# Reshaping a nanobody against a DUF1801 domain-containing protein

The target, a DUF1801 domain-containing protein: MTDPRVEEYLAGLADLDARVLPRVQEVRSIVAELAPEAVESFSYGLVGWKLRRKPLLYVGGFARHVGLYATPSGHEAFAAELSQYKQGKGSVQLPLDRDLPTDLVRRIVAFRVEQVAGG

The starting nanobody: EVQLLESGGGLVQPGGSLRLSCAASGRTSSVAGMGWFRQAPGKGREFVATILLLDGSTYYGDSVKGRFTISRDNSKNTAYLQMNSLRAEDTAVYYCAAARSPDIASIRTGDDAYWGQGTQVTVSS

Structure prediction before any mutation:
């Protein structure tokens, strides 16, 4: 079941650059494919997922980037590939003026699924 | 629409301490971070501190590092600013800000935030 606050948030992304909403939706599709049991919700101003009641991943749309938040350890596992992007603690900014790195996003999500499932 | 209920200001002697509180209500799921800015008479608004609600990361303005500590209680949608070793230069109106983005560069500008009405802090002998 989709949290109605997620749909409300997505509708609001139309006020940003036209590339934002499709990219956030692409991340949502990747999570749905790789973690079909994950529960989607809206928290901290972001679309987020929990798998087995543990945080899996968060994504948000902003003026000039899509933000991905996959925990510090999730981002460290991909440090070399993420080094080209602005990063925070457990987060990365994926700028709109470059293609969304879909393969990298898929691998990050898969890694997080293994972390959460393996415990 | 997020409402912010601020408390904890007042008059204190140099070297003293105060604790500010800011409780958010309304659409709090949209709040990514909570923090404070301050504005002294005749000066621009200055970033003081923020805490990200997702992971508890904290960020401080240079003038307050080591003296102020920000914390949060997510179950109460409340942030706290512990202000120690207060100086005359800390005298200002302190504004709680609830950021809608977890991007610290954006938070530091004060753009895209909900704002409290402000709390006076006066440090005077």
């Amino acid at each position: 079941m989709t949290d109605p606050r997620v749909e409300e948030y997505l509708a609001g992304l139309a006020d940003l650059d036209a590339r934002v909403l499709p990219r956030v939706q692409e991340v949502r599709s990747i999570v749905a494919e790789l973690a079909p049991e994950a529960v989607e919700s809206f928290s901290y101003g972001l679309v987020g997922w929990k798998l087995r009641r543990k945080p899996l991943l968060y994504v948000g749309g902003f003026a000039r980037h899509v933000g991905l938040y996959a925990t510090p350890s999730g981002h460290e596992a991909f440090a070399a590939e993420l080094s080209q992007y602005k990063q925070g603690k457990g987060s990365v900014q994926l700028p709109l003026d470059r293609d969304l790195p879909t393969d990298l996003v898929r691998r990050i999500v898969a890694f997080r699924v293994e972390q959460v499932a393996g415990g | 629409e997020v409402q912010l209920l601020e408390s904890g200001g007042g008059l204190v002697q140099p070297g003293g301490s105060l604790r500010l509180s800011c409780a958010a209500s309304g659409r709090t799921s949209s709040v990514a971070g909570m923090g404070w800015f301050r504005q002294a008479p005749g000066k621009g608004r200055e970033f003081v501190a923020t805490i990200l609600l997702l992971d508890g990361s904290t960020y401080y303005g240079d003038s307050v590092k080591g003296r102020f500590t920000i914390s949060r209680d997510n179950s109460k949608n409340t942030a706290y600013l512990q202000m120690n070793s207060l100086r005359a230069e800390d005298t200002a109106v302190y504004y709680c800000a609830a950021a809608r983005s977890p991007d610290i560069a954006s938070i530091r500008t004060g753009d895209d935030a909900y704002w409290g009405q402000g709390t006076q802090v006066t440090v005077s002998s």

The site centred on the target's Phe42, Tyr44, Leu46, Tyr58, Phe62 and Tyr69, with charges at Arg5, Glu8 and Lys89. In the binder's CDR1, Arg27 formed a salt bridge with Glu8, while Ser29 rested on Phe42 and made backbone hydrogen bonds to Tyr44 and Gly45. In CDR2, Leu53 and Leu54 lay against Tyr44, with Leu54 also reaching Tyr58 and Tyr69. In CDR3, Ser101 and Pro102 met Phe62.

Numbering is sequential along each chain and follows no antibody scheme. All structures and outcomes here were computed, and none was confirmed by experiment.

## Trial 1

Swapping the binder's Ser29 to Thr, Asp55 to Arg, Ser57 to Asp and Arg100 to Val made predicted affinity much lower. Thr29 kept the backbone hydrogen bonds but lost the packing against target Phe42. Arg55 reached the target's Pro72 and Lys89, where like charges may have repelled, though no swap was tested alone.

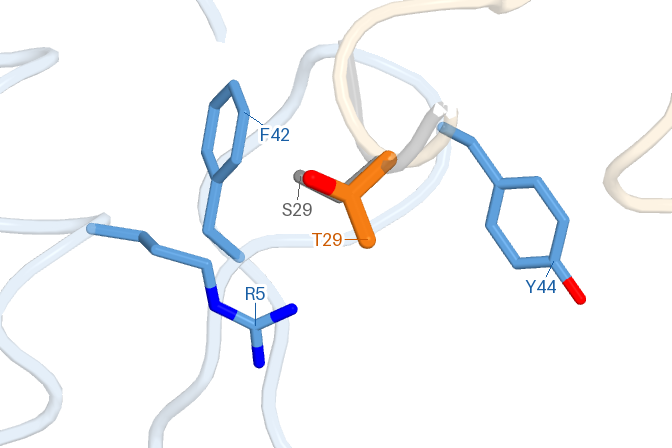
Binder Ser29 to Thr, with the old side chain gray, the new one orange, and target Arg5, Phe42 and Tyr44 blue. These views use one predicted model apiece and draw its polar contacts as dashes; the text goes by what most predictions agree on, which may be fewer bonds.

## Trial 2

With Ser30 to Gln, Leu53 to Tyr and Ser101 to Asp, the binder's predicted affinity was far lower. Asp101 stayed on target Phe62 and added a hydrogen bond to Tyr69, Tyr53 still met Tyr44, and Gln30 remained peripheral. These contacts did not explain the loss.

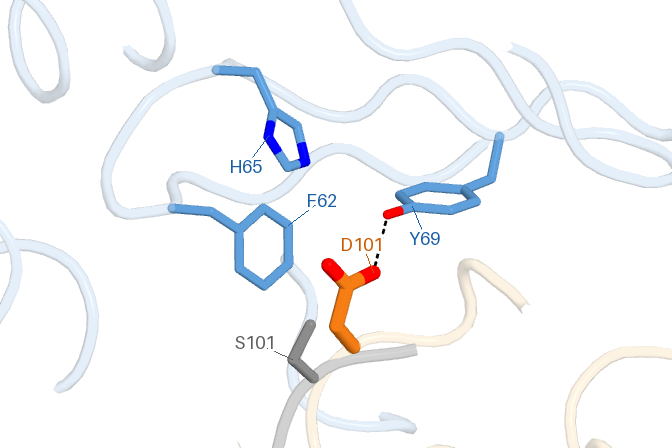
Ser101 to Asp, beside target Phe62, His65 and Tyr69.

## Trial 3

This trial combined Ser29 to Gln, Ser30 to Asn, Val31 to Tyr and Ser57 to Tyr, and predicted affinity was lower. Gln29 gained contact with target Arg5 and Tyr57 with Lys89, while Asn30 and Tyr31 only grazed the surface. The binder's Pro102 came away from target Leu46, a hydrophobic loss that may have outweighed those gains.

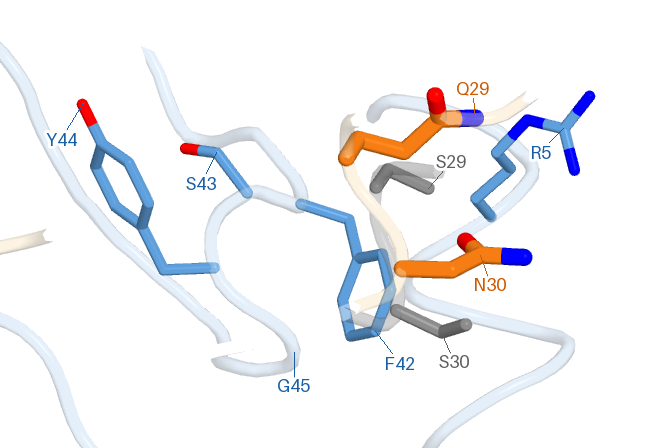
Ser29 to Gln and Ser30 to Asn, with target Arg5, Phe42, Tyr44 and Gly45.

## Trial 4

Two CDR2 swaps, Asp55 to Glu and Ser57 to Thr, gave higher predicted affinity. Asp55 had only brushed target Lys89, whereas Glu55 lay against Tyr69 and Lys89 and hydrogen-bonded to Ser91. Its extra methylene probably supplied the reach. Thr57 stayed marginal, making Glu55 the likelier contributor. Pro102 lost target Leu46 here too, so that contact seemed dispensable. This design became the baseline.

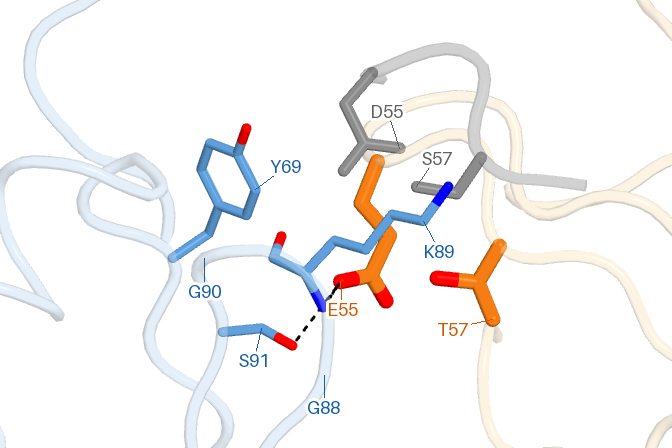
Asp55 to Glu and Ser57 to Thr, with target Tyr69, Lys89 and Ser91.

## Trial 5

Changing the binder's Arg27 to Glu, Leu54 to Tyr, Glu55 to Arg and Ser101 to Gly left predicted affinity much lower. The nanobody could not be placed reliably, so its new contacts were unknown. In the old pose, the charge reversals would have set Glu27 near target Glu8 and Arg55 near Lys89, both plausibly repulsive.

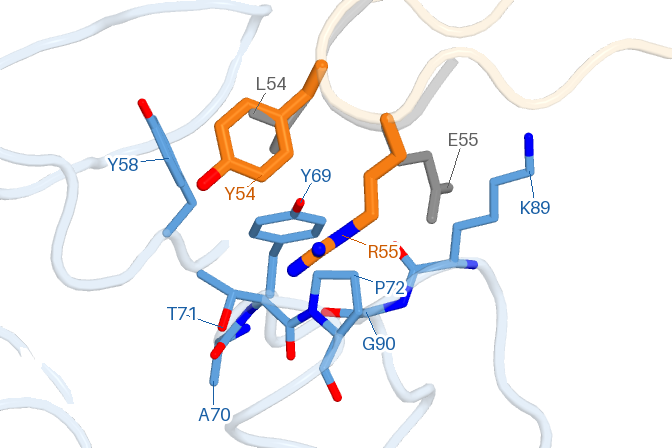
Leu54 to Tyr and Glu55 to Arg, overlaid on the baseline pose with target Tyr58, Tyr69 and Lys89.

## Trial 6

Ser29 to Asp in CDR1 and Ser106 to Thr in CDR3 left predicted affinity essentially unchanged. Asp29 kept serine's contacts and added a salt bridge to target Arg5, which the binder's Arg27 now also touched. Position 106 had no lasting contact either way. The new ion pair may have only repaid the cost of shedding water. The baseline stayed.

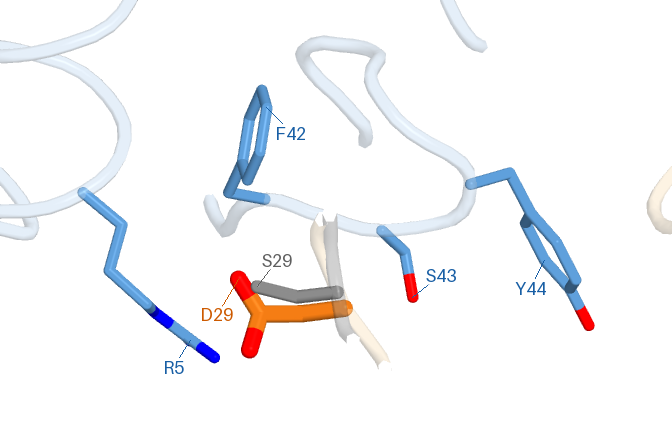
Ser29 to Asp, with target Arg5, Phe42 and Tyr44.

## Trial 7

When Ser29 to Asp was paired with Ala113 to Ser in CDR3, predicted affinity was about the same. The bridge to target Arg5 reappeared, and neither residue at 113 engaged the target. Neither swap was kept.

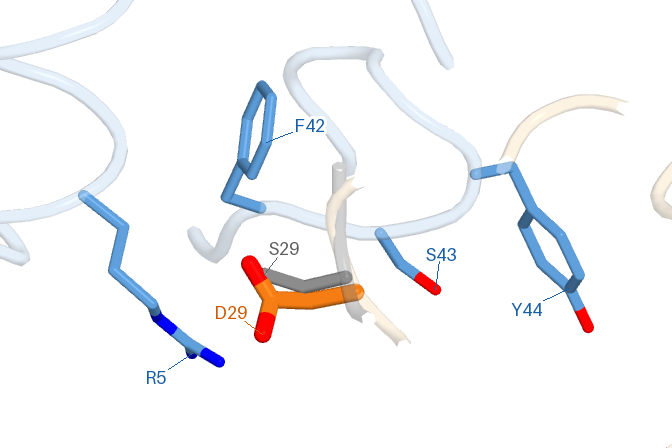
Ser29 to Asp, near target Arg5, Phe42 and Ser43.

## Trial 8

Ser29 to Leu, Ser30 to Tyr, Leu53 to Arg and Glu55 to Thr together made the binder's predicted affinity far lower. The pose shifted. Leu29 touched target Arg5 but lost Phe42 and the backbone bond to Tyr44. In CDR2, Thr55 held no stable contact and Leu54 left target Tyr69, so the disruption spanned two loops.

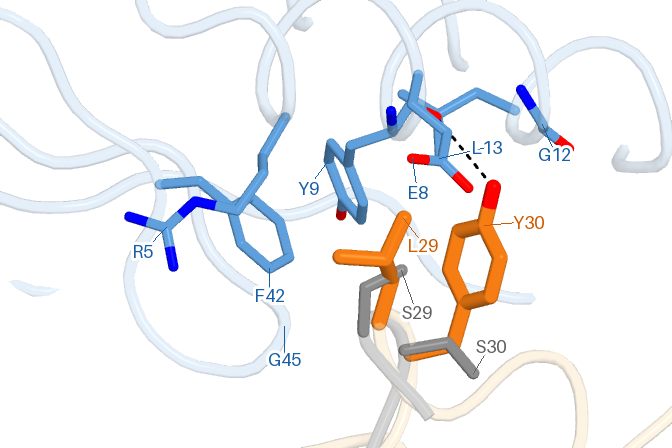
Ser29 to Leu and Ser30 to Tyr near target Arg5, Glu8 and Phe42, with the old binder overlaid on the new pose.

## Trial 9

After the binder swaps Ser30 to Met and Leu53 to Asn, predicted affinity was much lower. Met30 gained packing against target Phe42, and other contacts appeared elsewhere, but Glu55 lost its hydrogen bond to target Ser91. Asn53 still met Tyr44, although a small polar amide probably covered that ring less well than leucine.

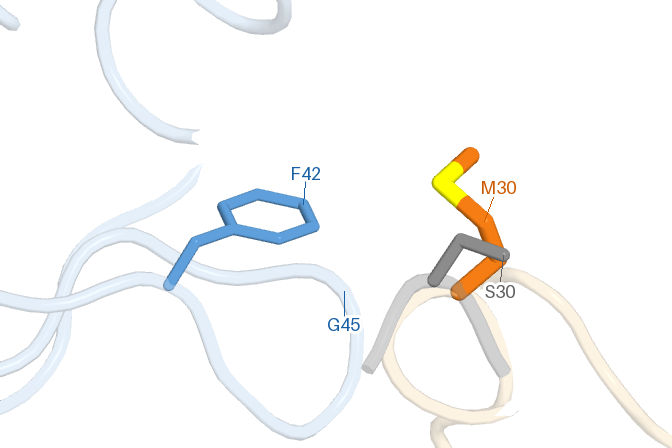
Ser30 to Met, beside target Phe42 and Gly45.

## Trial 10

Combining Ser29 to Asp with Gly56 to Arg in CDR2 kept predicted affinity level with the baseline. Asp29 again paired with target Arg5. Gly56 had skimmed target Lys89, and Arg56 found no steady partner. The baseline stood.

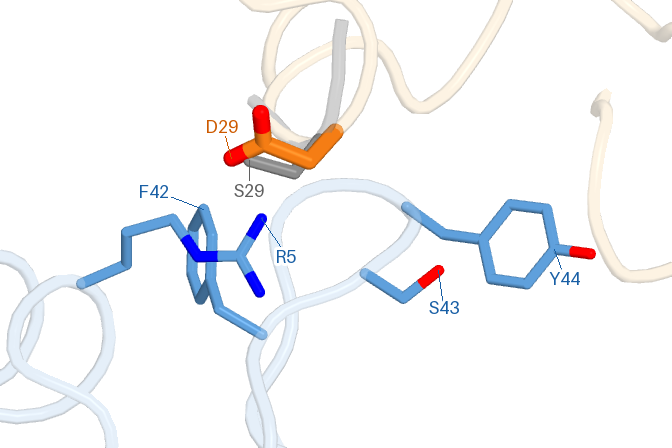
Ser29 to Asp, alongside target Arg5, Phe42 and Tyr44.

## Trial 11

One swap in each CDR, Ser29 to Pro, Leu54 to Glu and Pro102 to Met, gave far lower predicted affinity. No dependable pose emerged. Proline lacks a backbone NH and might have disturbed CDR1's hydrogen bonding, while Glu54 would have put a charge among three target tyrosines.

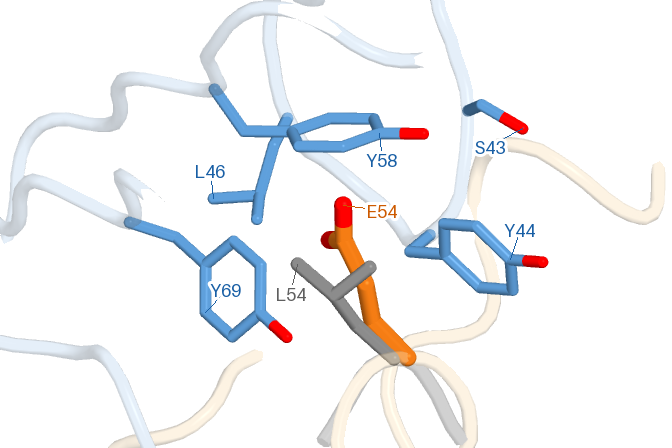
Leu54 to Glu, overlaid on the baseline pose with target Tyr44, Tyr58 and Tyr69.

## Trial 12

The binder carrying Ser29 to Ile and Leu54 to Phe had much lower predicted affinity. Both positions kept their partners, and Ile29 added target Arg5. However, the pose moved, and Glu55 lost its hold on target Tyr69 and Ser91. Extra bulk at either position may have displaced CDR2.

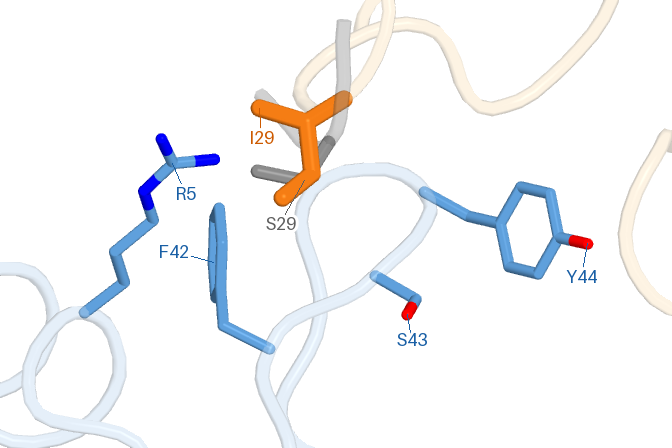
Ser29 to Ile, with target Arg5, Phe42 and Tyr44.

## Trial 13

With the binder's Leu54 to Ser, Gly56 to Ile and Ser101 to Ala, predicted affinity came out far lower. The placement was uncertain. Of the replaced residues, only Leu54 had made substantial contact, so losing its hydrophobic cover of the target tyrosines was a likely cause. Replacing glycine could also have strained the loop.

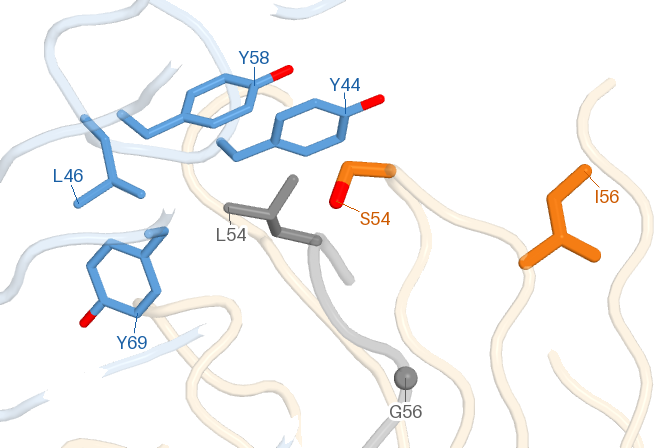
Leu54 to Ser and Gly56 to Ile, with target Tyr44, Tyr58 and Tyr69.

## Trial 14

Ser29 to His, Val31 to Ile and Ala32 to Lys in CDR1, plus Glu55 to Asp, made predicted affinity much lower. There was no trustworthy pose to inspect. Shortening residue 55 reversed a swap from trial 4, and the larger CDR1 side chains may have crowded the target around Tyr44.

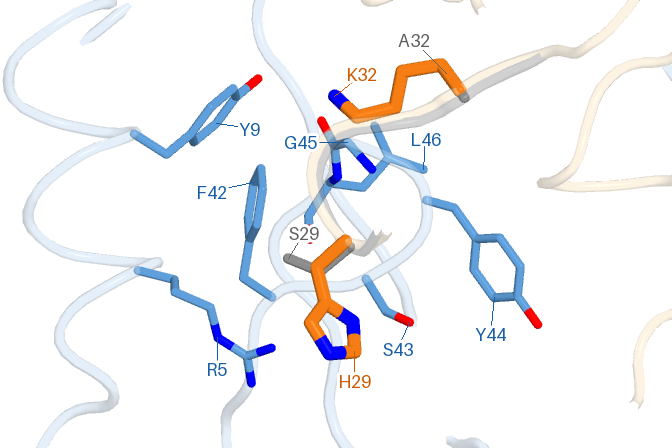
Ser29 to His and Ala32 to Lys, overlaid on the baseline pose with target Phe42, Tyr44 and Gly45.

## Trial 15

This trial took the binder's Ser29 to Ala, Ser30 to Asn, Leu53 to Phe and Gly56 to Asn, and predicted affinity was far lower. Ala29 preserved the backbone bonds and Phe53 stayed on target Tyr44, but Glu55 lost its bond to target Ser91. Such modest changes hardly explained the size of the drop.

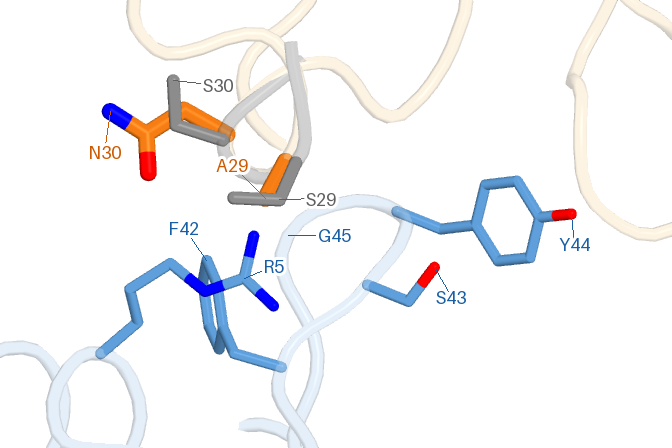
Ser29 to Ala and Ser30 to Asn, with target Arg5, Phe42 and Gly45.

## Trial 16

Ser29 to Asp, Leu52 to Val, Ile107 to Val and Asp111 to Ala gave the binder higher predicted affinity. Asp29 bridged to target Arg5, as it had in three trials without a net gain. The other positions had no steady target contact before or after, so any contribution was presumably indirect, perhaps through loop shape or overall charge. All four swaps entered the baseline.

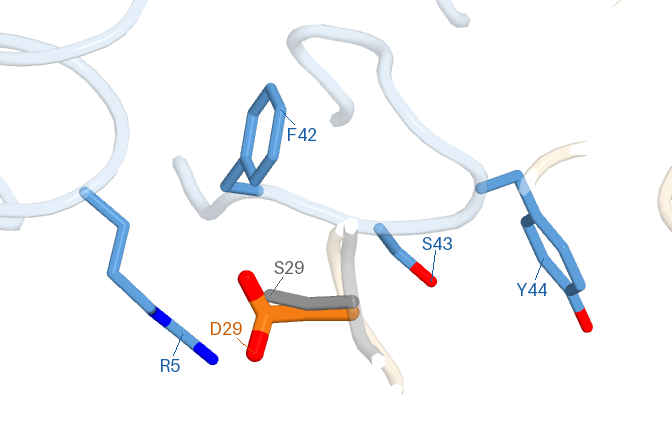
Ser29 to Asp, beside target Arg5, Phe42 and Tyr44.

## Trial 17

With Ser30 to Arg, Glu55 to Thr and Arg108 to Lys, the binder's predicted affinity was higher. Arg30 turned a marginal position into a salt bridge with target Glu8. Thr55 still lay against target Tyr69 and Lys89 but gave up glutamate's hydrogen bonds, and Lys108 made no lasting contact. The new bridge may have outweighed the lost bonds, though it was not tested alone. All three swaps were kept.

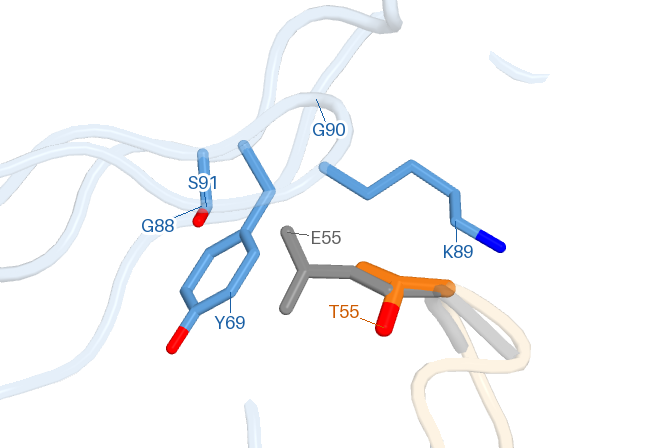
Glu55 to Thr, with target Tyr69, Lys89 and Ser91.

## The final design and what the target wants

Trial 17 gave the best design, with predicted affinity much higher than at the start and a confidently modelled interface. It carried Asp29, Arg30, Val52, Thr55, Thr57, Val107, Lys108 and Ala111.

Its sequence: EVQLLESGGGLVQPGGSLRLSCAASGRTDRVAGMGWFRQAPGKGREFVATIVLLTGTTYYGDSVKGRFTISRDNSKNTAYLQMNSLRAEDTAVYYCAAARSPDIASVKTGADAYWGQGTQVTVSS

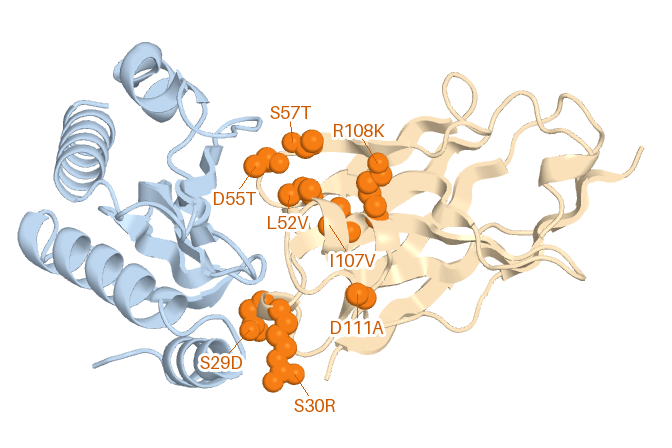
The whole final complex, with the target pale blue, the binder pale orange and side chains that differ from the start as orange spheres.

The predictions favored a binder with leucines at 53 and 54 against the target's tyrosines. Every variant that replaced either, even with an aromatic residue, fared far worse, although other swaps always came along. Position 55 suited Glu or Thr when it could rest on target Tyr69 and Lys89. In the final model, the binder's Pro102 and Asp103 covered target Phe62, and framework Asn74 hydrogen-bonded to Tyr44.

In CDR1, the favored arrangement kept residue 29's backbone bonds to target Tyr44 and Gly45 amid complementary charges: Arg27 and Arg30 for target Glu8, and Asp29 for Arg5, though that last pair seemed insufficient by itself. Within the limits of combined swaps, the predictions argued against disturbing the leucine pair, placing bulky hydrophobic residues at 29, or introducing like charges such as Glu27 near target Glu8 and Arg55 near target Lys89.